The target is a DUF4325 domain-containing protein from Pseudomonadota.

Target sequence: MTKIIRIAQDFSDVPSGRHLADGEFSGERFREEWLVPALEKEDVVDVVFDDAEGYGSSFLEEAFGGLVRAHGYTKEFLAKHLRLIAESRAAQRYRRVAQSVIDEALVTAGRE

Starting nanobody, numbered sequentially rather than by an antibody scheme: QVQLVESGGALVQPGGSLRLSCAASGRTDDITAMRWYRQAPGKEREWVAYIFFVSGKLLYEDSVKGRFTISRDDARNTVYLQMNSLKPEDTAVYYCAATDIFGPNAEVYWGQGTQVTVSS

Folding the sequences together gives this model.
Amino acid sequence: MTKIIRIAQDFSDVPSGRHLADGEFSGERFREEWLVPALEKEDVVDVVFDDAEGYGSSFLEEAFGGLVRAHGYTKEFLAKHLRLIAESRAAQRYRRVAQSVIDEALVTAGRE
Amino acid sequence: QVQLVESGGALVQPGGSLRLSCAASGRTDDITAMRWYRQAPGKEREWVAYIFFVSGKLLYEDSVKGRFTISRDDARNTVYLQMNSLKPEDTAVYYCAATDIFGPNAEVYWGQGTQVTVSS
């Protein structure tokens, strides 16, 4: 089964901040409330970046980098189960940042 | 649909304790998080505590850390907020909310609220 998470519609059109103390629509909340439960239950999770006003860099790093740092998801698991979806040019830019954040976290986990 | 009913709000003296309950009913199997918010007179609703059901992680707003504890029963239909060392600043209507990302509309459900008053 595929779960589709539309960040702008389902969570916030202006997600920002790393932790709840930074704001309600923070990366930690998105990861723990949306991403992790979907990844643990569904075969595939599509995360759609379109229609947001913008994404804070701390949000992206905590939500997506935290999949590796806090939950230990491997490259193989994420490649199989997580898809980052973007159609507009603005959304594609944020998708690339999110993927780069995941890739960096995987490199760091391999060194330690 | 999920229905939430808060209870346990009362008038209490400073330094006292209360335990709030949030009973969930309806389609509760896919709830991914529950949380407490509060709204004091003339202020915006603010978060108090979160419990994330898949990770088990608990988070607290800074002003309640060490005094409030969020917990969940084994049946997973009721979440509690144990409030100790209560202060007048804790006076508010306390709301429970639940998130179900697997429902047709990915909804956040709210309770009706329960009044907590901390006064001499």
């Amino acid at each position: 089964m595929t779960k589709i998470i539309r960040i702008a519609q389902d969570f916030s059109d202006v997600p920002s901040g790393r932790h709840l103390a930074d704001g309600e629509f923070s990366g930690e909340r998105f990861r723990e409330e949306w991403l992790v439960p979907a990844l643990e239950k569904e075969d595939v999770v599509d995360v759609v970046f379109d229609d947001a006003e913008g994404y804070g860099s701390s949000f992206l790093e905590e939500a997506f980098g935290g999949l590796v740092r806090a939950h230990g998801y491997t490259k193989e698991f994420l490649a199989k189960h997580l898809r980052l979806i973007a159609e507009s040019r603005a959304a594609q830019r944020y998708r690339r940042v999110a993927q780069s954040v995941i890739d960096e976290a995987l490199v760091t986990a391999g060194r330690e | 649909q999920v229905q939430l009913v808060e209870s346990g709000g009362a008038l209490v003296q400073p330094g006292g304790s209360l335990r709030l309950s949030c009973a969930a009913s309806g389609r509760t199997d896919d709830i991914t998080a529950m949380r407490w918010y509060r709204q004091a007179p003339g202020k915006e609703r603010e978060w108090v505590a979160y419990i994330f059901f898949v990770s088990g992680k608990l988070l607290y707003e800074d002003s309640v850390k060490g005094r409030f504890t969020i917990s969940r029963d084994d049946a997973r239909n009721t979440v509690y907020l144990q409030m100790n060392s209560l202060k007048p600043e804790d006076t508010a209507v306390y709301y429970c909310a639940a998130t179900d990302i697997f429902g047709p509309n990915a909804e956040v459900y709210w309770g009706q609220g329960t009044q907590v008053t901390v006064s001499s």

Every structure and binding outcome here comes from computation, not measurement.

## Mutant 1: position 57

K to H at position 57 is predicted to be unfavorable for binding. In the parent, meaning the best design so far, this CDR2 lysine forms a salt bridge with target E28 and rests against E32, despite the nearby positive charge of R31. The mutant cannot be placed reliably. Histidine is shorter and mostly uncharged, so it probably gives up the bridge.

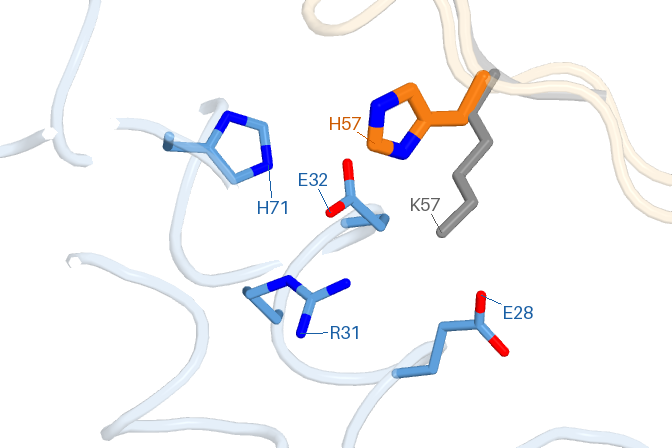
K to H at position 57, with the old side chain gray, the new one orange, and target E28, R31, E32 and H71 blue. The close-ups each come from a single predicted structure, whose polar contacts are dashed; the text goes by what most predictions agree on, which may be fewer bonds.

## Mutant 2: positions 33 and 52

Combining A to R at position 33 with F to M at position 52 likely disfavors complex formation, and strongly. Binder A33 in CDR1 sits against target E33, while F52 in CDR2 covers target E32 and E33. No dependable pose emerges. Arginine may be too large, or methionine a poor replacement for the flat ring.

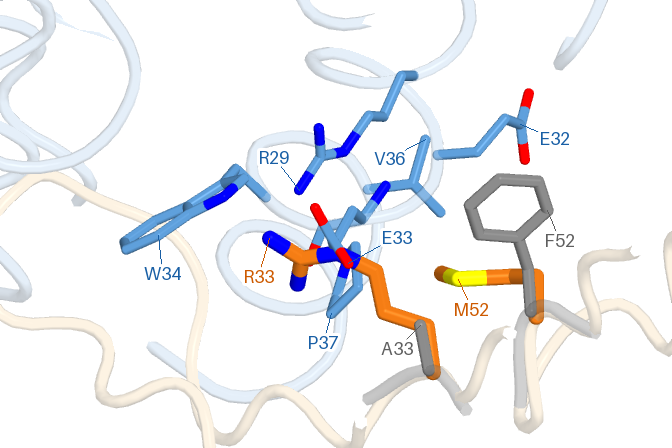
A to R at position 33 and F to M at position 52, overlaid on the parent's pose near target E32 and E33.

## Mutant 3: positions 50 and 101

With Y to R at position 50 and I to F at position 101, predicted affinity drops sharply. The parent's Y50 lies against target L20 and R29. Its I101, in CDR3, touches target W34 and makes a backbone hydrogen bond to K3. The new contacts are uncertain, but arginine could repel target R29, and phenylalanine could crowd W34.

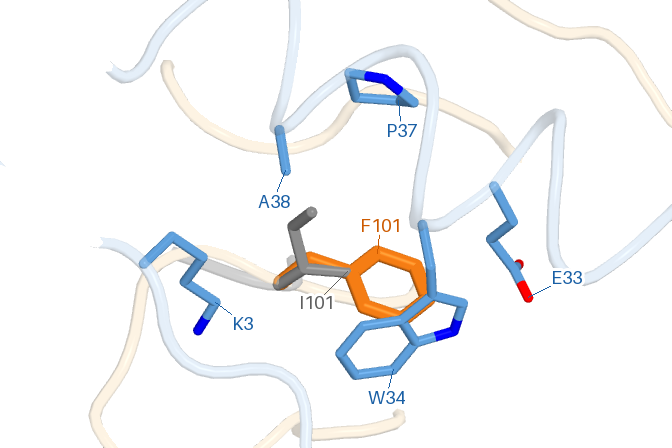
I to F at position 101, overlaid on the parent's pose near target K3 and W34.

## Mutant 4: position 107

The thing to know about E to K at position 107 is that it strengthens the modelled interaction. Neither side chain holds a steady contact with the target from this CDR3 position, so contacts don't explain the gain. A more positive binder may simply suit this glutamate-rich surface. This mutant becomes the parent.

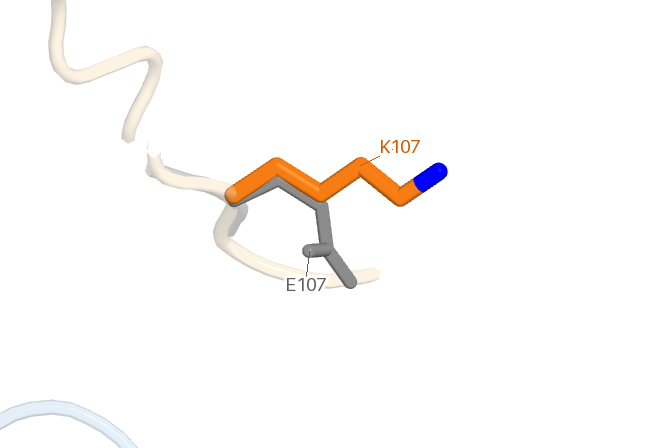
E to K at position 107, with no target residue close enough to draw.

## Mutant 5: positions 101 and 102

What I to P at position 101 and F to R at position 102 do to predicted binding is weaken it greatly. The parent's F102 spreads across target P37, A38, K41 and E42. The mutant has no trustworthy pose. Proline might distort the backbone that bonds to target K3, and arginine would bring positive charge near target K41.

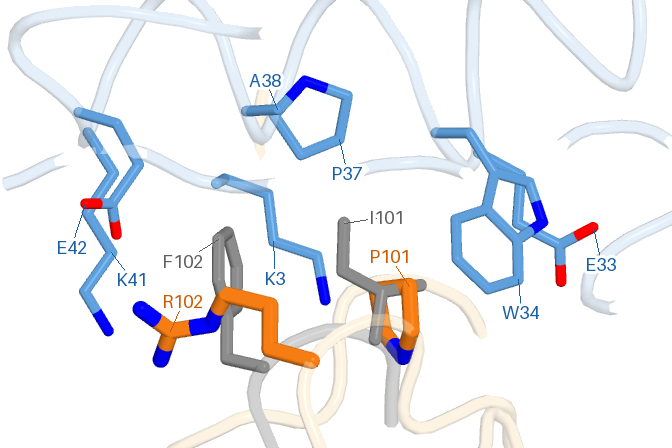
I to P at position 101 and F to R at position 102, overlaid on the parent's pose near target K3, W34 and K41.

## Mutant 6: positions 29 and 59

There is reason to expect that D to N at position 29, with L to V at position 59, makes binding stronger. Binder position 29 has no lasting contact before or after. In CDR2, the smaller valine keeps leucine's contact with target L20 but loses E28. Removing a negative charge may help, though the contacts offer no clear explanation. Both substitutions carry forward.

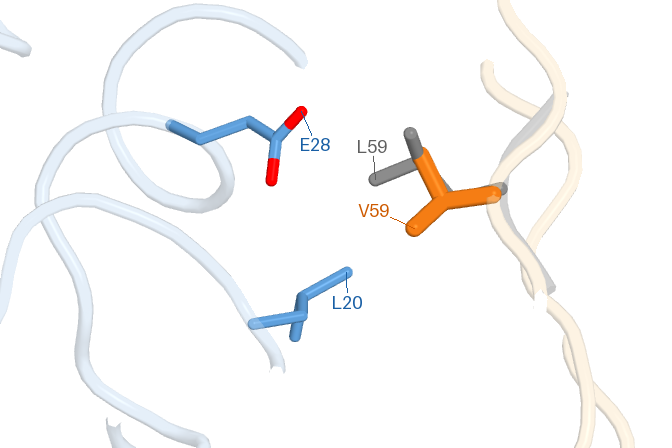
L to V at position 59, beside target L20 and E28.

## Mutant 7: positions 33 and 35

A to K at position 33 plus R to D at position 35 is computed to be very unfavorable for binding. Both parent residues meet target E33, R35 through a salt bridge. The mutant's placement is unreliable, but aspartate would turn that attraction into repulsion, and lysine may not fit where alanine does.

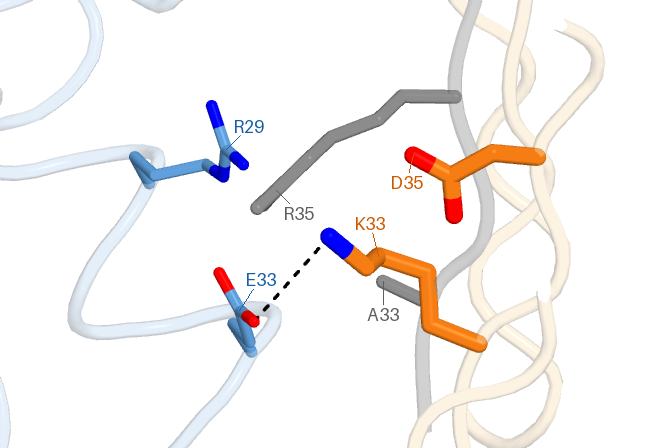
A to K at position 33 and R to D at position 35, beside target R29 and E33.

## Mutant 8: positions 32 and 102

Pairing T to S at position 32 with F to I at position 102 likely disfavors complex formation by a wide margin. Binder T32 hydrogen-bonds to the backbone of target E33 and leans on P37. Serine keeps the hydroxyl but lacks the methyl, and isoleucine offers less surface than phenylalanine. Either could loosen the packing, though there is no firm pose to check.

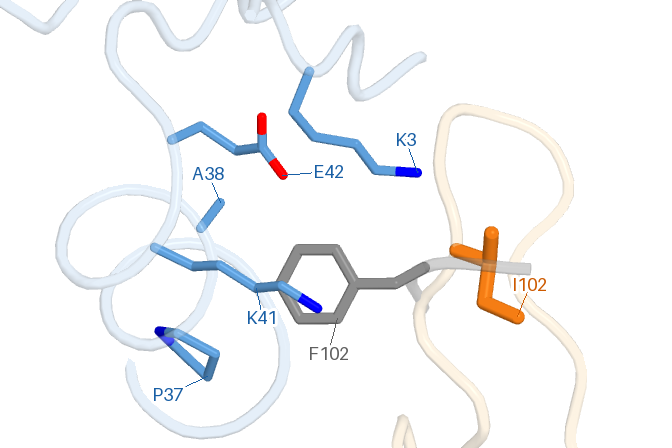
F to I at position 102, overlaid on the parent's pose near target P37, A38, K41 and E42.

## Mutant 9: position 50

With Y to N at position 50, predicted affinity falls steeply. The new contacts cannot be assigned, but this lone substitution shows that the position matters. Asparagine is probably too small and polar to replace a ring lying against target L20 and R29.

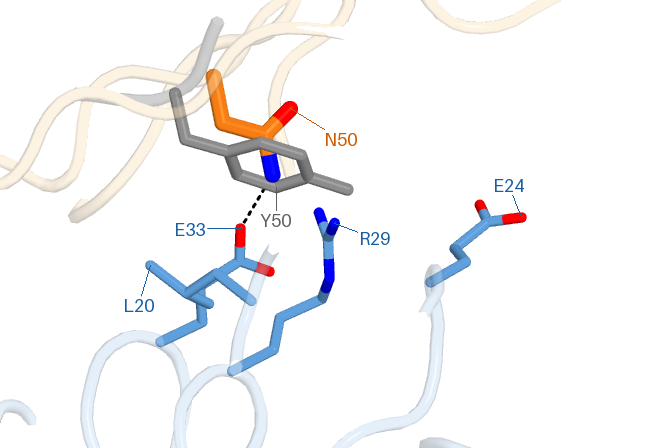
Y to N at position 50, beside target L20, E24, R29 and E33.

## Mutant 10: position 55

The thing to know about S to N at position 55 is that it greatly weakens the predicted interaction. The parent's CDR2 serine hydrogen-bonds to target E32, while the mutant finds no convincing pose. Asparagine can also donate hydrogen bonds, so the loss suggests that serine's size or geometry matters.

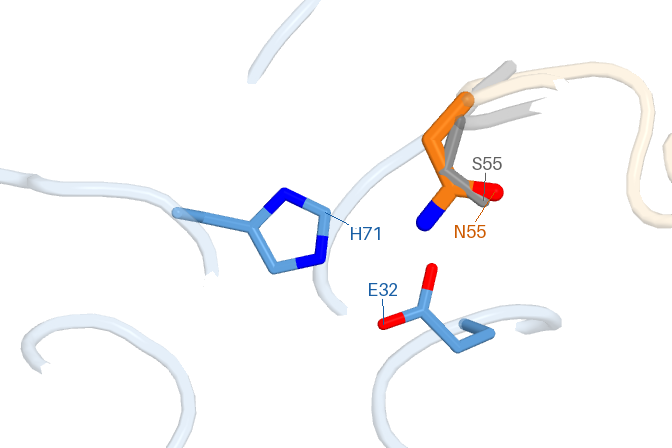
S to N at position 55, overlaid on the parent's pose near target E32 and H71.

## Mutant 11: positions 32 and 102

What T to F at position 32 and F to Y at position 102 do to modelled binding is weaken it severely. Phenylalanine cannot make threonine's side-chain hydrogen bond to the target backbone, and tyrosine adds a hydroxyl to the ring that meets target P37 and A38. With two substitutions and an uncertain pose, neither can be singled out.

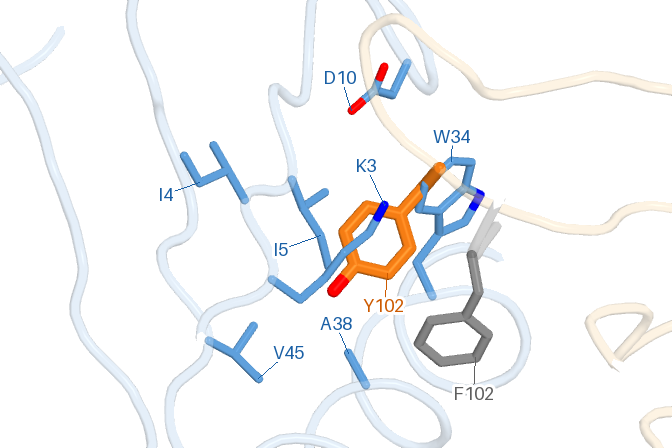
F to Y at position 102, overlaid on the parent's pose near target K3, W34 and A38.

## Mutant 12: positions 30 and 102

There is reason to expect that D to G at position 30, with F to D at position 102, makes binding stronger. Glycine gives up the CDR1 salt bridge to target K41. Binder D102 trades the ring's packing for bridges to target K3 and K41, despite the nearby negative E42. Contact with target W34 also passes from binder A106 to K107.

The two target lysines plausibly let this patch accept an acid in place of a ring. Both substitutions enter the parent.

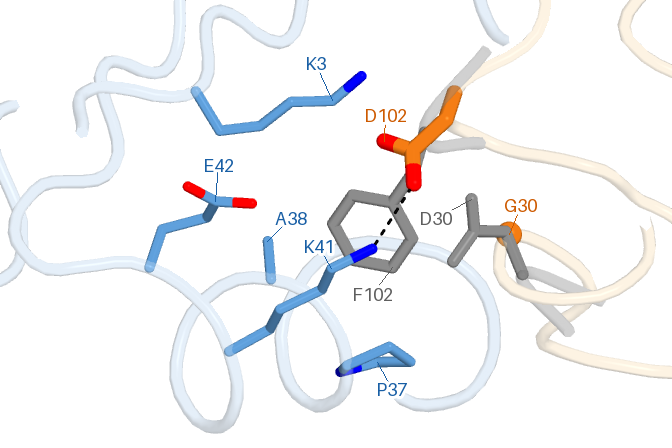
D to G at position 30 and F to D at position 102, with target K3, K41 and E42.

## Mutant 13: positions 35 and 50

R to S at position 35 plus Y to A at position 50 is predicted to be unfavorable for binding. Serine only grazes target E33, where arginine makes a salt bridge. Alanine hardly reaches target L20 and loses R29. The hydrogen bond from binder framework residue Y37 to target E24 goes too. Both replacements appear too short for this surface.

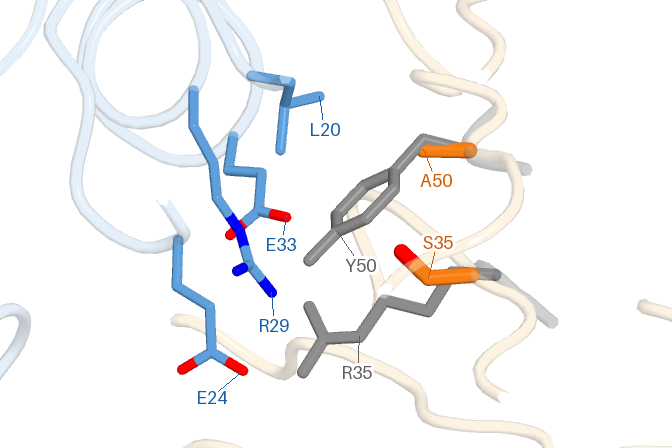
R to S at position 35 and Y to A at position 50, beside target L20, E24, R29 and E33.

## Mutant 14: positions 54 and 101

With V to Y at position 54 and I to L at position 101, computed affinity decreases greatly. Local contacts survive: tyrosine meets target P37 and E40, and leucine keeps W34 and the backbone bond to K3.

However, the pose shifts. Target K3 loses its salt bridge with binder D102 and gains a backbone hydrogen bond from G103, while binder A106 replaces K107 against target W34. This rearrangement may be the cost, and either substitution could drive it.

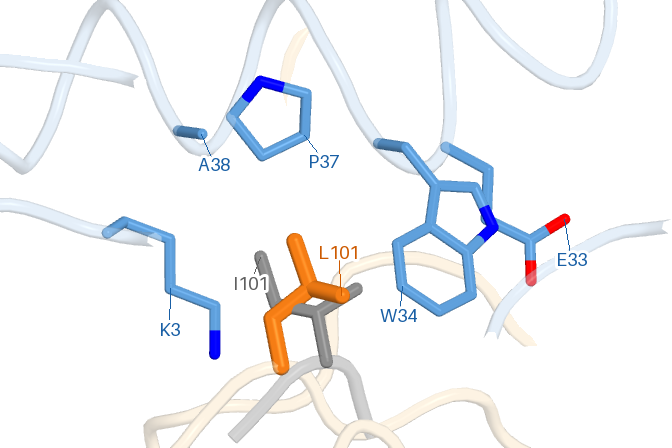
I to L at position 101, beside target K3 and W34.

## Mutant 15: positions 54 and 102

The thing to know about V to F at position 54 with D to F at position 102 is that the pair strengthens the predicted interaction. Binder F54 keeps valine's contacts with target P37 and E40 and adds K41. The restored F102 exchanges two salt bridges for contact with target P37, A38, K41 and E42. Binder A106 takes over from K107 at target W34.

Two rings now share target P37 and K41, and that broader packing plausibly outweighs the lost bridges. This mutant becomes the parent.

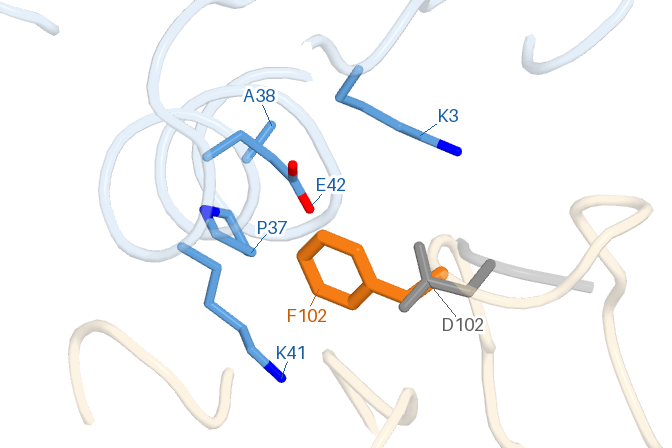
D to F at position 102, beside target K3, P37, A38, K41 and E42.

## Mutant 16: positions 29 and 32

What N to D at position 29 and T to R at position 32 do to expected binding is weaken it drastically. In the parent, N29 only brushes target K41, whereas T32 bonds to the target backbone. Bulky arginine is therefore the likelier cause, although no reliable pose supports that inference.

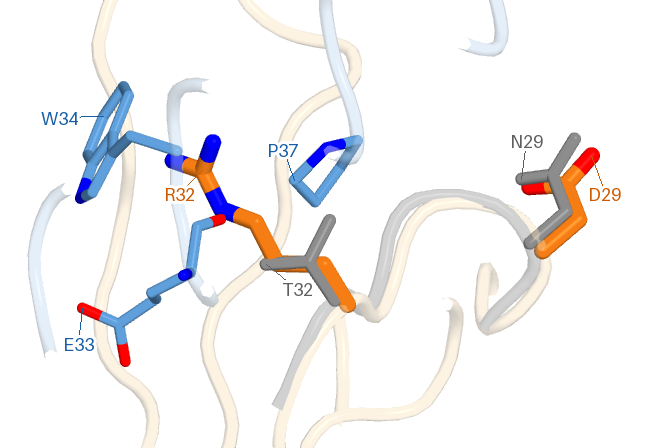
N to D at position 29 and T to R at position 32, overlaid on the parent's pose near target E33, W34 and P37.

## Mutant 17: positions 99 and 101

Combining T to Y at position 99 with I to L at position 101 likely disfavors complex formation heavily. The parent's T99, in CDR3, nestles against target E33 and hydrogen-bonds to it. The new arrangement is unresolved. Tyrosine may be too big, but leucine also appears in mutant 14 and may fit poorly against target W34.

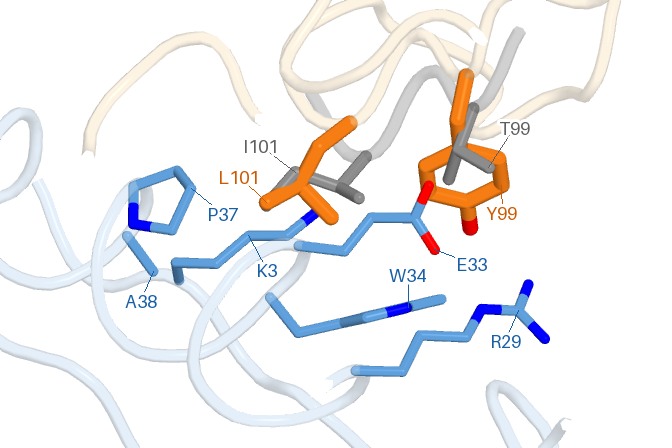
T to Y at position 99 and I to L at position 101, beside target K3, E33 and W34.

## Mutant 18: position 32

There is reason to expect that T to M at position 32 makes binding much weaker. The mutant cannot be positioned with confidence. Methionine lacks a hydroxyl for the backbone of target E33 and may sit badly against P37. Since the serine-containing pair also loses, threonine's branched shape may matter alongside its hydroxyl.

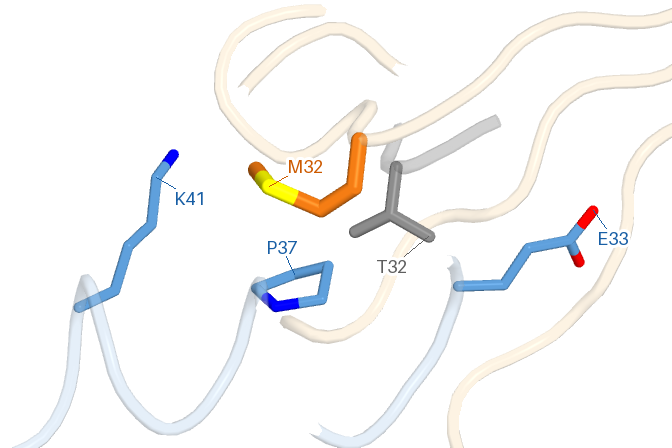
T to M at position 32, beside target E33, P37 and K41.

## The best design

Mutant 15 ranks highest, with a confidently modelled interface and far better predicted binding than the start. It carries D to N at position 29, D to G at position 30, V to F at position 54, L to V at position 59 and E to K at position 107.

Its sequence: QVQLVESGGALVQPGGSLRLSCAASGRTNGITAMRWYRQAPGKEREWVAYIFFFSGKLVYEDSVKGRFTISRDDARNTVYLQMNSLKPEDTAVYYCAATDIFGPNAKVYWGQGTQVTVSS

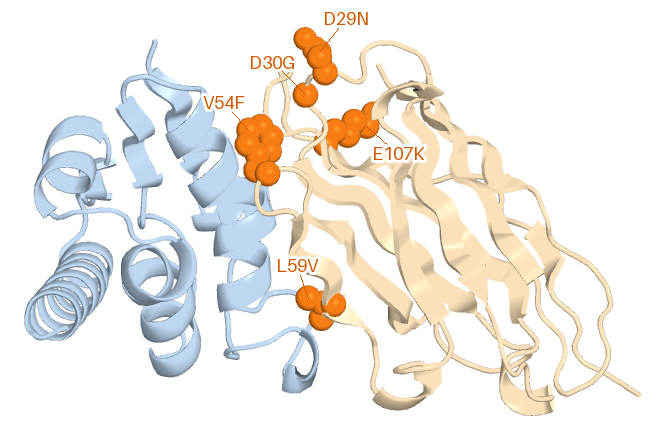
The final complex, with the target pale blue, the binder pale orange and side chains that differ from the start as orange spheres.

## What this target wants

The predictions favor a binder that surrounds target E33 with compact T32, A33 and T99 and a positive R35. In CDR2, they favor aromatic Y50 and F52 over target L20 and R29, a small hydrogen-bonding S55 for target E32, and a positive K57 for target E28. Single substitutions support binder T32, Y50, S55 and K57, while the others rest on pairs.

Around target P37 and K41, the preferred combination is phenylalanine at binder positions 54 and 102, with I101 against target W34. Aspartate at 102 is also accepted alongside G30. At the binder's periphery, shedding negative charge accompanies predicted gains.

The predictions argue against bulk at binder positions 32, 33 and 99, short replacements at 35 and 50, and giving up S55, K57 or I101.